# Reshaping a minibinder against the ribonuclease VapC

Target, the bacterial ribonuclease VapC: MILLDSNVLVALTDPRERLHRRAARDLRRLARSPLGVPLPVLTEACFLLPRAHHRARLRDLLQALSAGPCPIADDAGLRNDIFAWLVGYADHEPDWADGYLAVVCGRERRFKVWTYDREFRTIWRRPDGSRIPLAV

Starting design, a 70-residue minibinder: MTLQEFFFEVLDNPNYDEVLDAQEARLRARLGSSGEGNAEIAEVRGAYEVAKTIHIAYEEAEASGEEDDQ

Predicted complex (target, then binder):
């Protein structure tokens, strides 16, 4: 499963975004893989797209892609692991969604992250220190 | 045709307006002018608008590549 980051959702939804064309090309390449959108990522995307018409387009996009939730159970262990990850990277001020994606990719090692955020390539790691698999 | 199949057909077809018209006609033939038919058409139109913007962006990227080929 490929997990989408919020910058991908924004880029696909808003044609005025700088990354819209790149996201369009990457979508065509990635379209055959199962796509997932974690709830923290969707929440962040909605903060970045505050207007109702952008949120309607985001909804329509996710429905059309059959992009479901992340299948990882939301329990106290997951929350604690995300907080621990955020503490370990405090100097870089990561977002909650960054920690969520990193921890979830540590638990389901076949998951990949689709993101344009360079920190996923250069800084962010799984809890065990291994590289987070990237779709792009 | 599923909503996902329709979305990618709009993405890939240069005549995406005709793709929309055909899908609406299929839904009307199956469901009539019912409330359910109208709701499914609204869903298809929402997917169309998103796929259309992505299609246009892809065409712009391909035009840049075509210039390199000449």
């Amino acid at each position: 499963m490929i997990l989408l980051d919020s910058n991908v959702l924004v880029a696909l939804t808003d044609p005025r975004e700088r990354l819209h064309r790149r996201a369009a090309r990457d979508l065509r390449r990635l379209a055959r893989s199962p796509l997932g959108v974690p709830l923290p990522v969707l929440t962040e995307a909605c903060f970045l797209l505050p207007r109702a018409h952008h949120r309607a387009r985001l909804r329509d996009l996710l429905q059309a892609l059959s992009a479901g939730p992340c299948p990882i159970a939301d329990d106290a262990g997951l929350r604690n692991d995300i907080f621990a990850w955020l503490v370990g990277y405090a100097d870089h001020e990561p977002d909650w969604a960054d920690g969520y994606l990193a921890v979830v990719c540590g638990r389901e090692r076949r998951f990949k992250v689709w993101t344009y955020d360079r920190e996923f390539r250069t800084i962010w790691r799984r809890p065990d220190g291994s590289r987070i698999p990237l779709a792009v | 045709m599923t909503l996902q199949e329709f979305f990618f057909e709009v993405l890939d077809n240069p005549n995406y307006d005709e793709v929309l018209d055909a899908q609406e006609a299929r839904l009307r033939a199956r469901l009539g002018s019912s409330g359910e038919g109208n709701a499914e058409i609204a869903e298809v139109r929402g997917a169309y608008e998103v796929a259309k913007t992505i299609h246009i962006a892809y065409e712009e990227a391909e035009a840049s590549g075509e210039e390199d080929d000449q």

The site on the target was largely helical. Its nonpolar residues, including Ala24, Leu27, Ala31, Leu61, Ala64 and Leu65, lay among arginines at positions 21, 25, 28, 32 and 57. The binder met this surface with helices 1 and 3.

All structures and binding outcomes described here were computed predictions, not measurements. Each trial was built on and compared with the current lead, the best design so far, which at first was the starting design.

## Trial 1: Glu43Ser

Binder Glu43, in helix 3, only grazed target Gln63. Replacing it with serine was predicted to leave binding about the same. Serine kept the marginal contact, suggesting that the longer, charged side chain had contributed little. The change was not kept.

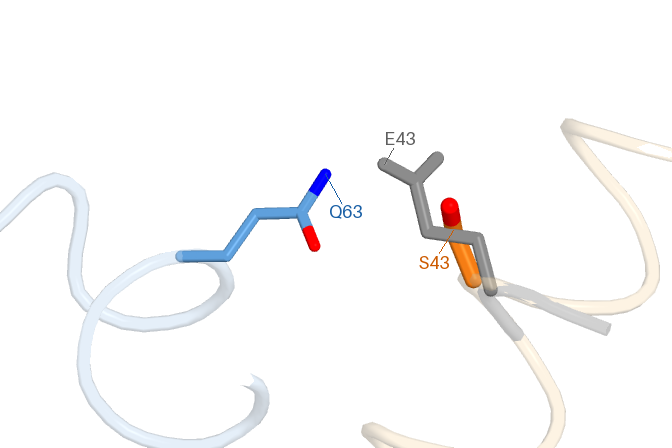
Glu43Ser beside target Gln63, with the old side chain in gray, the new one in orange and the target in blue. Only one of the repeated predictions is pictured each time, with dashes for its possible hydrogen bonds; the description keeps to bonds found in a majority of the models.

## Trial 2: Gln4Met

In helix 1, binder Gln4 formed a hydrogen bond to the backbone of target Leu65. With methionine there, predicted binding was essentially unchanged, and the current lead stood. Methionine rested against Leu65 instead, so nonpolar contact may have offset the lost bond.

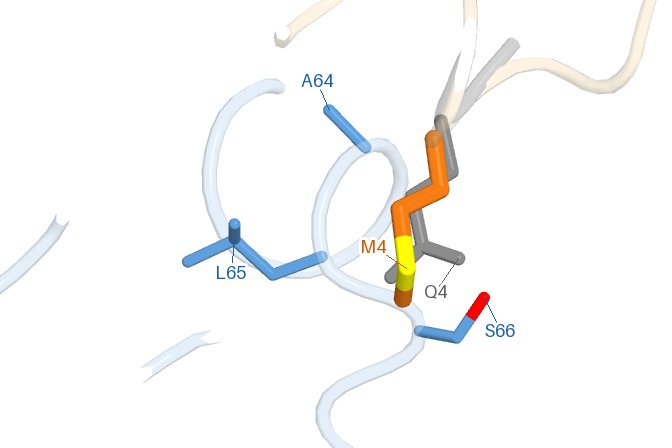
Gln4Met with target Ala64, Leu65 and Ser66.

## Trial 3: Leu11Asn + Ile54Met + Ala61Glu

The backbone of binder Leu11 hydrogen-bonded to target Arg28. In helix 3, Ile54 lay against target Ala24 and Leu27, while Ala61 brushed target Arg25.

Together, the changes were predicted to impair binding severely and were discarded. The variant could not be placed reliably on the target. Exchanging branched isoleucine for flexible methionine may have loosened a nonpolar fit, but no change was tested alone.

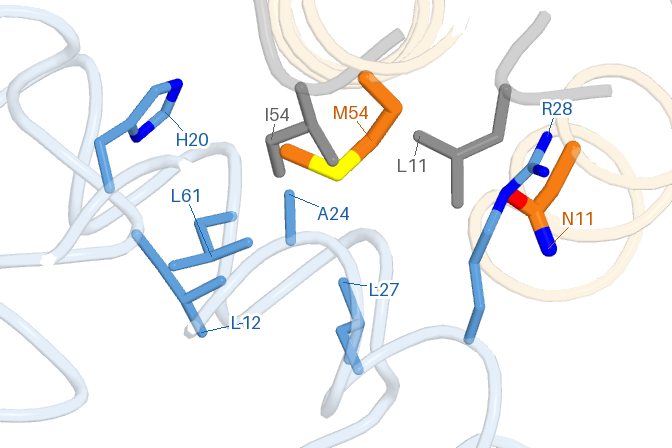
Ile54Met and Leu11Asn laid onto the earlier design's pose, with target Leu12, His20, Ala24, Leu27, Arg28 and Leu61.

## Trial 4: Val50Thr

Binder Val50, in helix 3, nestled against target Arg57 and Leu61. Threonine was predicted to impair binding, so valine stayed. No dependable model of the complex emerged. Threonine has nearly the shape of valine but carries a hydroxyl in place of a methyl group, and burying that hydroxyl beside a leucine was probably costly.

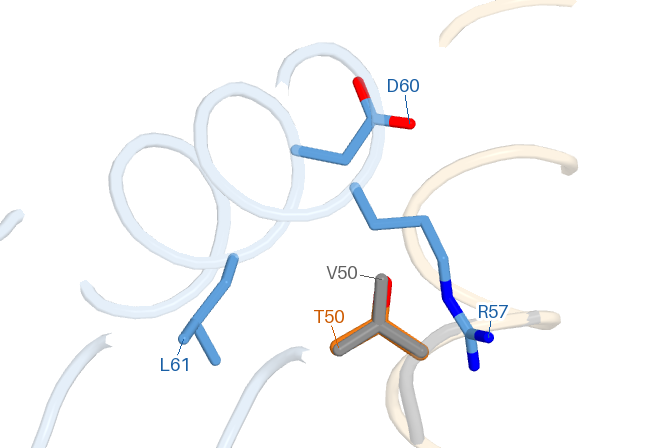
Val50Thr with target Arg57, Asp60 and Leu61.

## Trial 5: Asn38Lys

Binder Asn38, also in helix 3, made no consistent contact with the target. Lysine made no appreciable difference to predicted binding and was not retained. It also stayed clear of the target, which likely explained why the added charge mattered so little.

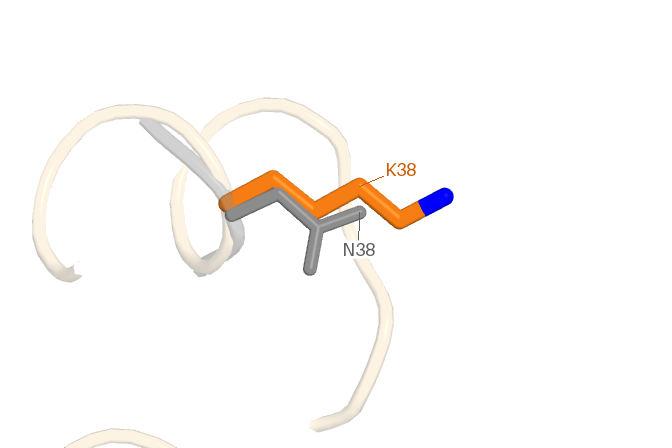
Asn38Lys, with no target residue close enough to be drawn.

## Trial 6: Gln4Lys + Glu49Asn + Ala63Asp

Binder Gln4 bonded to the backbone of target Leu65. In helix 3, Glu49 just reached target Arg57, and Ala63 had no regular partner. The combination was predicted neither to improve nor to impair binding, and the current lead remained.

Binder Lys4 hydrogen-bonded to the backbone of target Ala31, leaned on target Ala31 and Leu65, and formed a backbone-to-backbone hydrogen bond with target Ala64. Binder Asn49 and Asp63 made no lasting contacts. Meanwhile, target Arg21 lost its contact with binder Ala57 and its salt bridge with binder Glu60, so gains and losses may have cancelled.

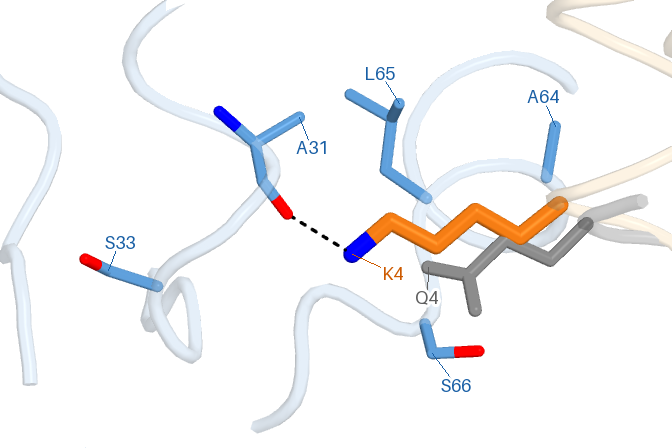
Gln4Lys with target Ala31, Ser33, Ala64, Leu65 and Ser66.

## Trial 7: Leu11Asp

Binder Leu11, in helix 1, engaged target Arg28 through a backbone hydrogen bond. Predicted binding held about level with aspartate, which was not carried forward.

Asp11 formed a salt bridge with target Arg28, and the binder shifted. Binder Leu3 moved from target Gln63 and Ala64 to target Leu27, and binder Gln4 lost its hydrogen bond. Binder Phe7 and Ala47 gained contact with target Arg28 and Gln63, respectively. The new arrangement apparently traded one set of contacts for a comparable one.

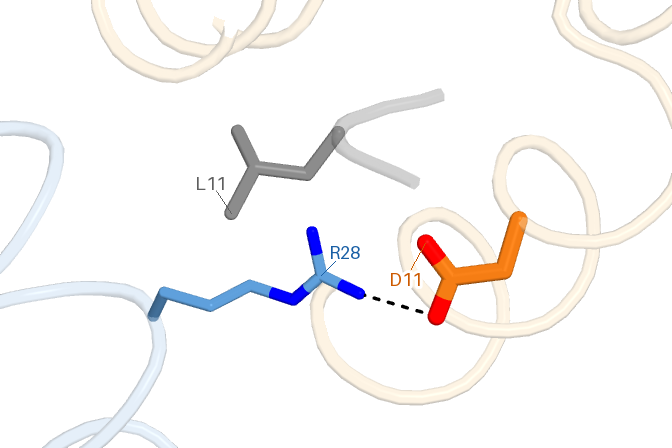
Leu11Asp with target Arg28, the old binder laid onto the new pose.

## Trial 8: Leu3His

Early in helix 1, binder Leu3 sat against target Gln63 and Ala64. The change to histidine was predicted to impair binding and was dropped. The binder's placement became uncertain. A rigid, more polar ring may have fitted this patch less well than leucine's aliphatic branches.

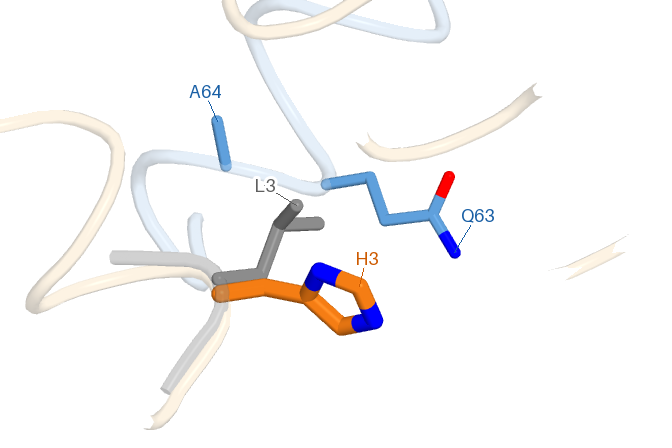
Leu3His with target Gln63 and Ala64.

## Trial 9: Gln4Val

This change removed the amide of binder Gln4, which reached the backbone of target Leu65. Valine was predicted to impair binding, and glutamine remained. The modelled complex was too uncertain to show new contacts. Because methionine had been tolerated, the missing hydrogen bond seemed an insufficient explanation. Valine's short reach and its β-branching, which helices accommodate poorly, were likelier causes.

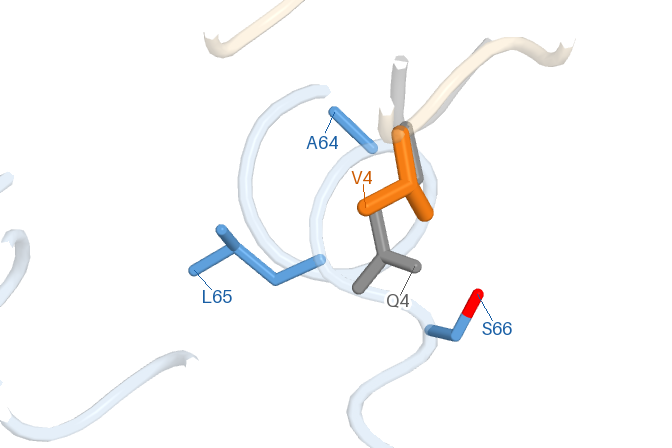
Gln4Val with target Ala64, Leu65 and Ser66.

## Trial 10: Gln4Val + Phe8Asn + Asp12Gln

All three positions lay in binder helix 1. Gln4 bonded to the backbone of target Leu65, Phe8 covered target Ala31 and Leu65, and Asp12 formed a salt bridge with target Arg28.

A large impairment of binding was predicted, and the set was rejected. No trustworthy bound arrangement was found. The loss exceeded that of Gln4Val alone, suggesting a further cost from removing the aromatic ring, the negative charge or both.

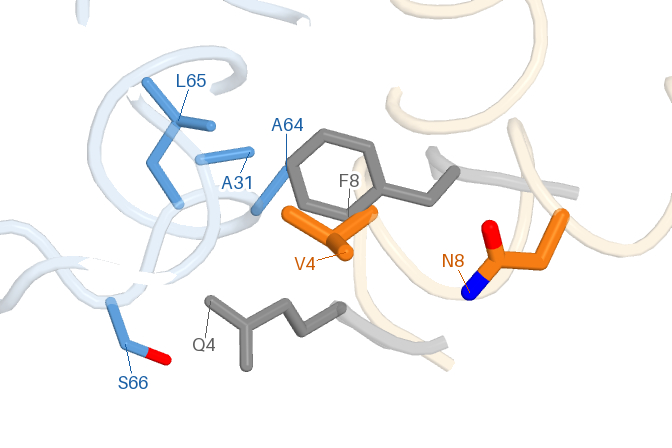
Gln4Val and Phe8Asn laid onto the earlier design's pose, with target Ala31, Ala64, Leu65 and Ser66.

## Trial 11: Gln4Arg + Ala51Met + Glu66Asp

Binder Gln4 still bonded to the backbone of target Leu65, whereas Ala51 in helix 3 and Glu66 in a binder loop had no stable contacts. These changes were predicted to improve binding, and the variant became the current lead.

Binder Arg4 hydrogen-bonded to the backbones of target Ala31, Ser33 and Leu65 and lay along target Leu35 and Leu65, while its own backbone bonded to that of target Ala64. Met51 reached target Leu27 and Ala64, and Asp66 skimmed target Arg25. Elsewhere, binder Glu5 gained packing and a salt bridge with target Arg32. Binder Leu3 left target Ala64 but made a backbone hydrogen bond to target Ser66, and binder Phe7 withdrew from target Leu27 and Leu65.

Arginine's guanidinium group is well suited to exposed backbone carbonyls, and methionine can fill nonpolar space beyond alanine's reach. Either could have helped, but their contributions were not separated.

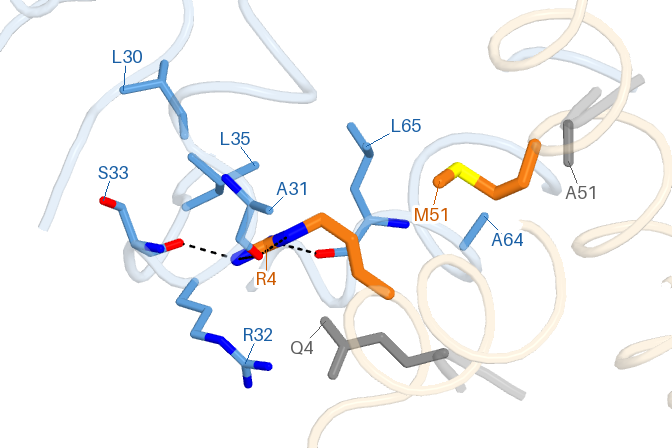
Gln4Arg and Ala51Met with target Leu30, Ala31, Arg32, Ser33, Leu35, Ala64 and Leu65.

## Trial 12: Glu40Phe

Binder Glu40, in helix 3, had no persistent partner on the target. Phenylalanine was predicted to improve binding and joined the current lead. The ring found no partner either. Binder Arg4 gained a backbone hydrogen bond to target Ser66, while binder Glu5 lost its packing against target Arg32 but kept the salt bridge. These small, indirect differences did not clearly explain the gain.

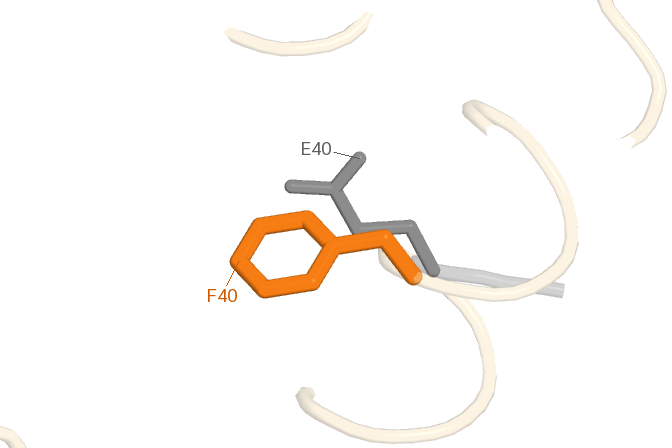
Glu40Phe, with no target residue near enough to be shown.

## Trial 13: Glu5Gln + Ala57Ile + Tyr58Asp

Binder Glu5 paired with target Arg32. In helix 3, Ala57 lightly met target His20, Arg21 and Ala24, and Tyr58 lay across target Ala24, Arg25 and Arg28.

The prediction was for greatly impaired binding, so the current lead was retained. The complex had no well-defined arrangement. Loss of tyrosine's broad surface, crowding by isoleucine and removal of the salt bridge were all plausible contributors.

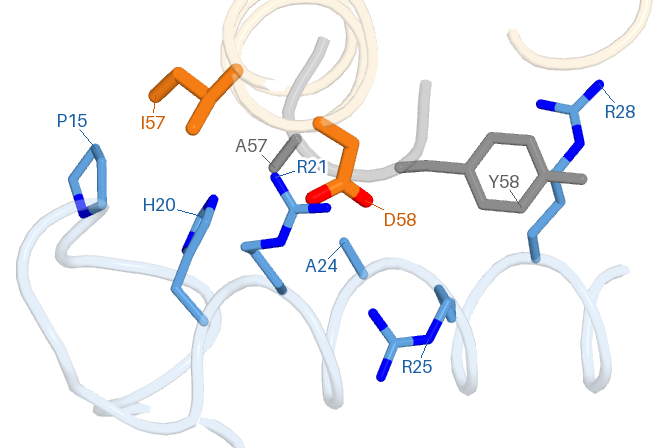
Tyr58Asp and Ala57Ile with target Pro15, His20, Arg21, Ala24, Arg25 and Arg28.

## Trial 14: Arg4Lys + Glu5Tyr + Ala57Val

Binder Arg4 held the target backbone at Ala31, Ser33 and Leu65. Glu5 paired with target Arg32, and Ala57 grazed target His20, Arg21 and Ala24.

This set was predicted to impair binding sharply and was not kept. Its contacts could not be assigned with confidence. Lysine probably could not reproduce arginine's hydrogen-bond network, but it had been tolerated in trial 6, so the lost charge pair or added bulk at position 57 may also have mattered.

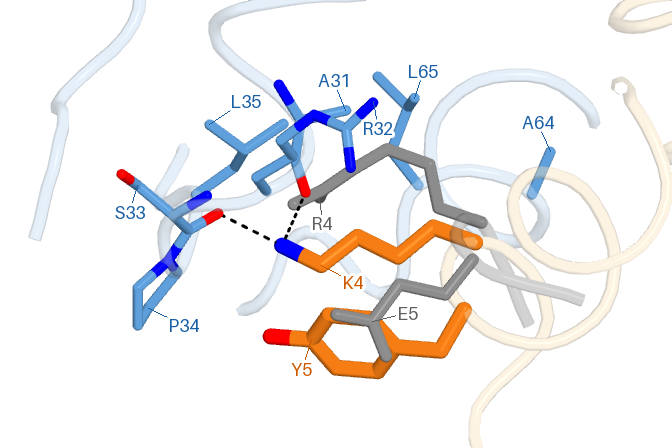
Arg4Lys and Glu5Tyr with target Ala31, Arg32, Ser33, Pro34, Leu35, Ala64 and Leu65.

## Trial 15: Phe8Leu

In the current lead, Phe8 of helix 1 spanned target Leu27, Arg28 and Ala31. Leucine was predicted to impair binding greatly, and phenylalanine stayed. The smaller side chain retained only the contact with Ala31. Hydrophobicity alone seemed insufficient here, and the ring's breadth probably supplied the reach to the other residues.

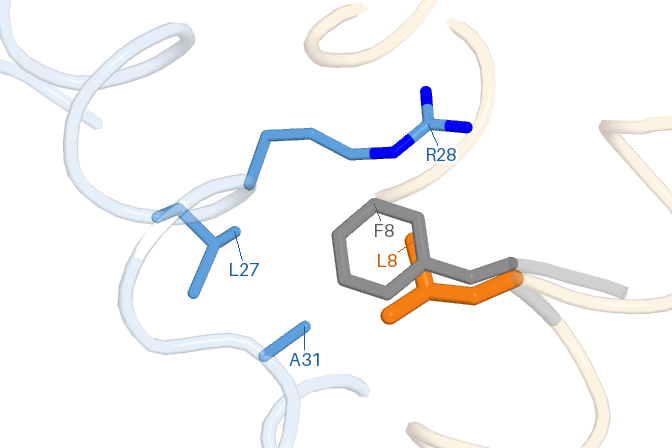
Phe8Leu with target Leu27, Arg28 and Ala31.

## Trial 16: Glu43Ser + Gly46Ala + Thr53Glu

Along binder helix 3, Glu43 now hydrogen-bonded to target Gln63, Gly46 brushed target Asp60, and Thr53 rested on target Pro15. Binding was predicted to improve, and all three changes were kept.

Binder Ser43 and Ala46 preserved their predecessors' contacts. Glu53 stayed against target Pro15 and added a hydrogen bond to target His20 and a salt bridge with target Arg57. Binder Asp66 also gained a salt bridge with target Arg21. Glu43Ser had been neutral alone in the starting design, which pointed toward the other changes. Both the new polar contacts and alanine's greater helix propensity could have contributed.

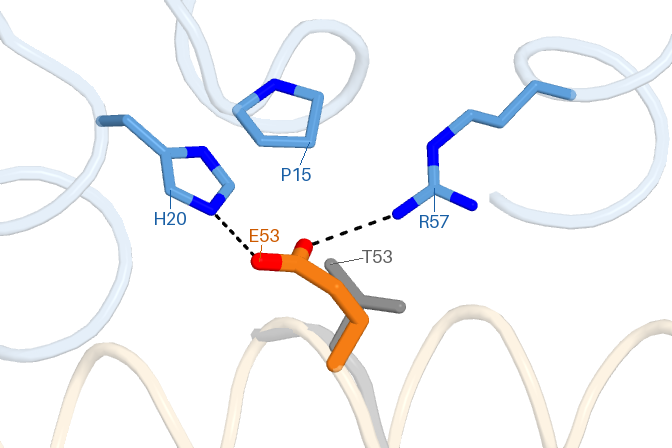
Thr53Glu with target Pro15, His20 and Arg57.

## The final design and what VapC wants from a binder

The best design came from trial 16 and carried Gln4Arg + Glu40Phe + Glu43Ser + Gly46Ala + Ala51Met + Thr53Glu + Glu66Asp. It was predicted to bind far better than the starting design, with a confidently modelled interface.

Final design: MTLREFFFEVLDNPNYDEVLDAQEARLRARLGSSGEGNAFIASVRAAYEVMKEIHIAYEEAEASGDEDDQ

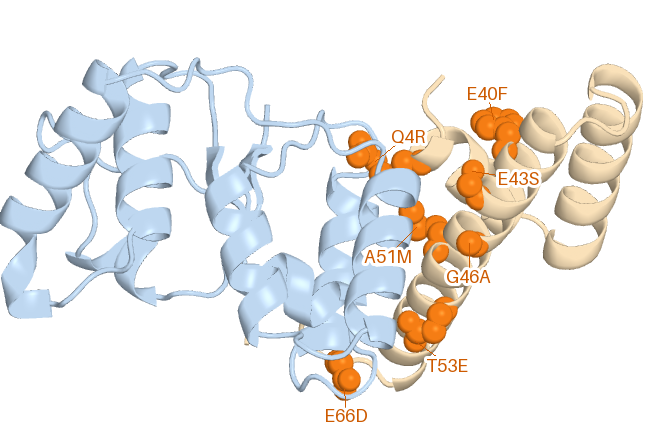
The whole final complex, with the target in pale blue, the binder in pale orange and side chains that differ from the start as orange spheres.

The predictions favored a closely fitted nonpolar center. The clearest cases were binder Leu3 beside target Gln63, aromatic Phe8 over target Leu27, Arg28 and Ala31, and Val50 against target Leu61. Binder Met51, Ile54 and Tyr58 extended this surface over target Ala24, Leu27 and Ala64, although their support came only from combined changes.

Around that center, the favored designs had a long hydrogen-bond donor, binder Arg4, reaching the target backbone, and acidic binder residues at 12, 53 and 66 facing target Arg28, Arg57 and Arg21, respectively. An added salt bridge did not guarantee a gain, as Leu11Asp showed, and binder Phe40 was favored without a clear structural reason.

On the binder, the predictions argued against histidine at position 3, short and branched valine at 4, a smaller side chain at 8 and a hydroxyl at 50. More tentatively, they also argued against enlarging Ala57 or giving up the ring of Tyr58.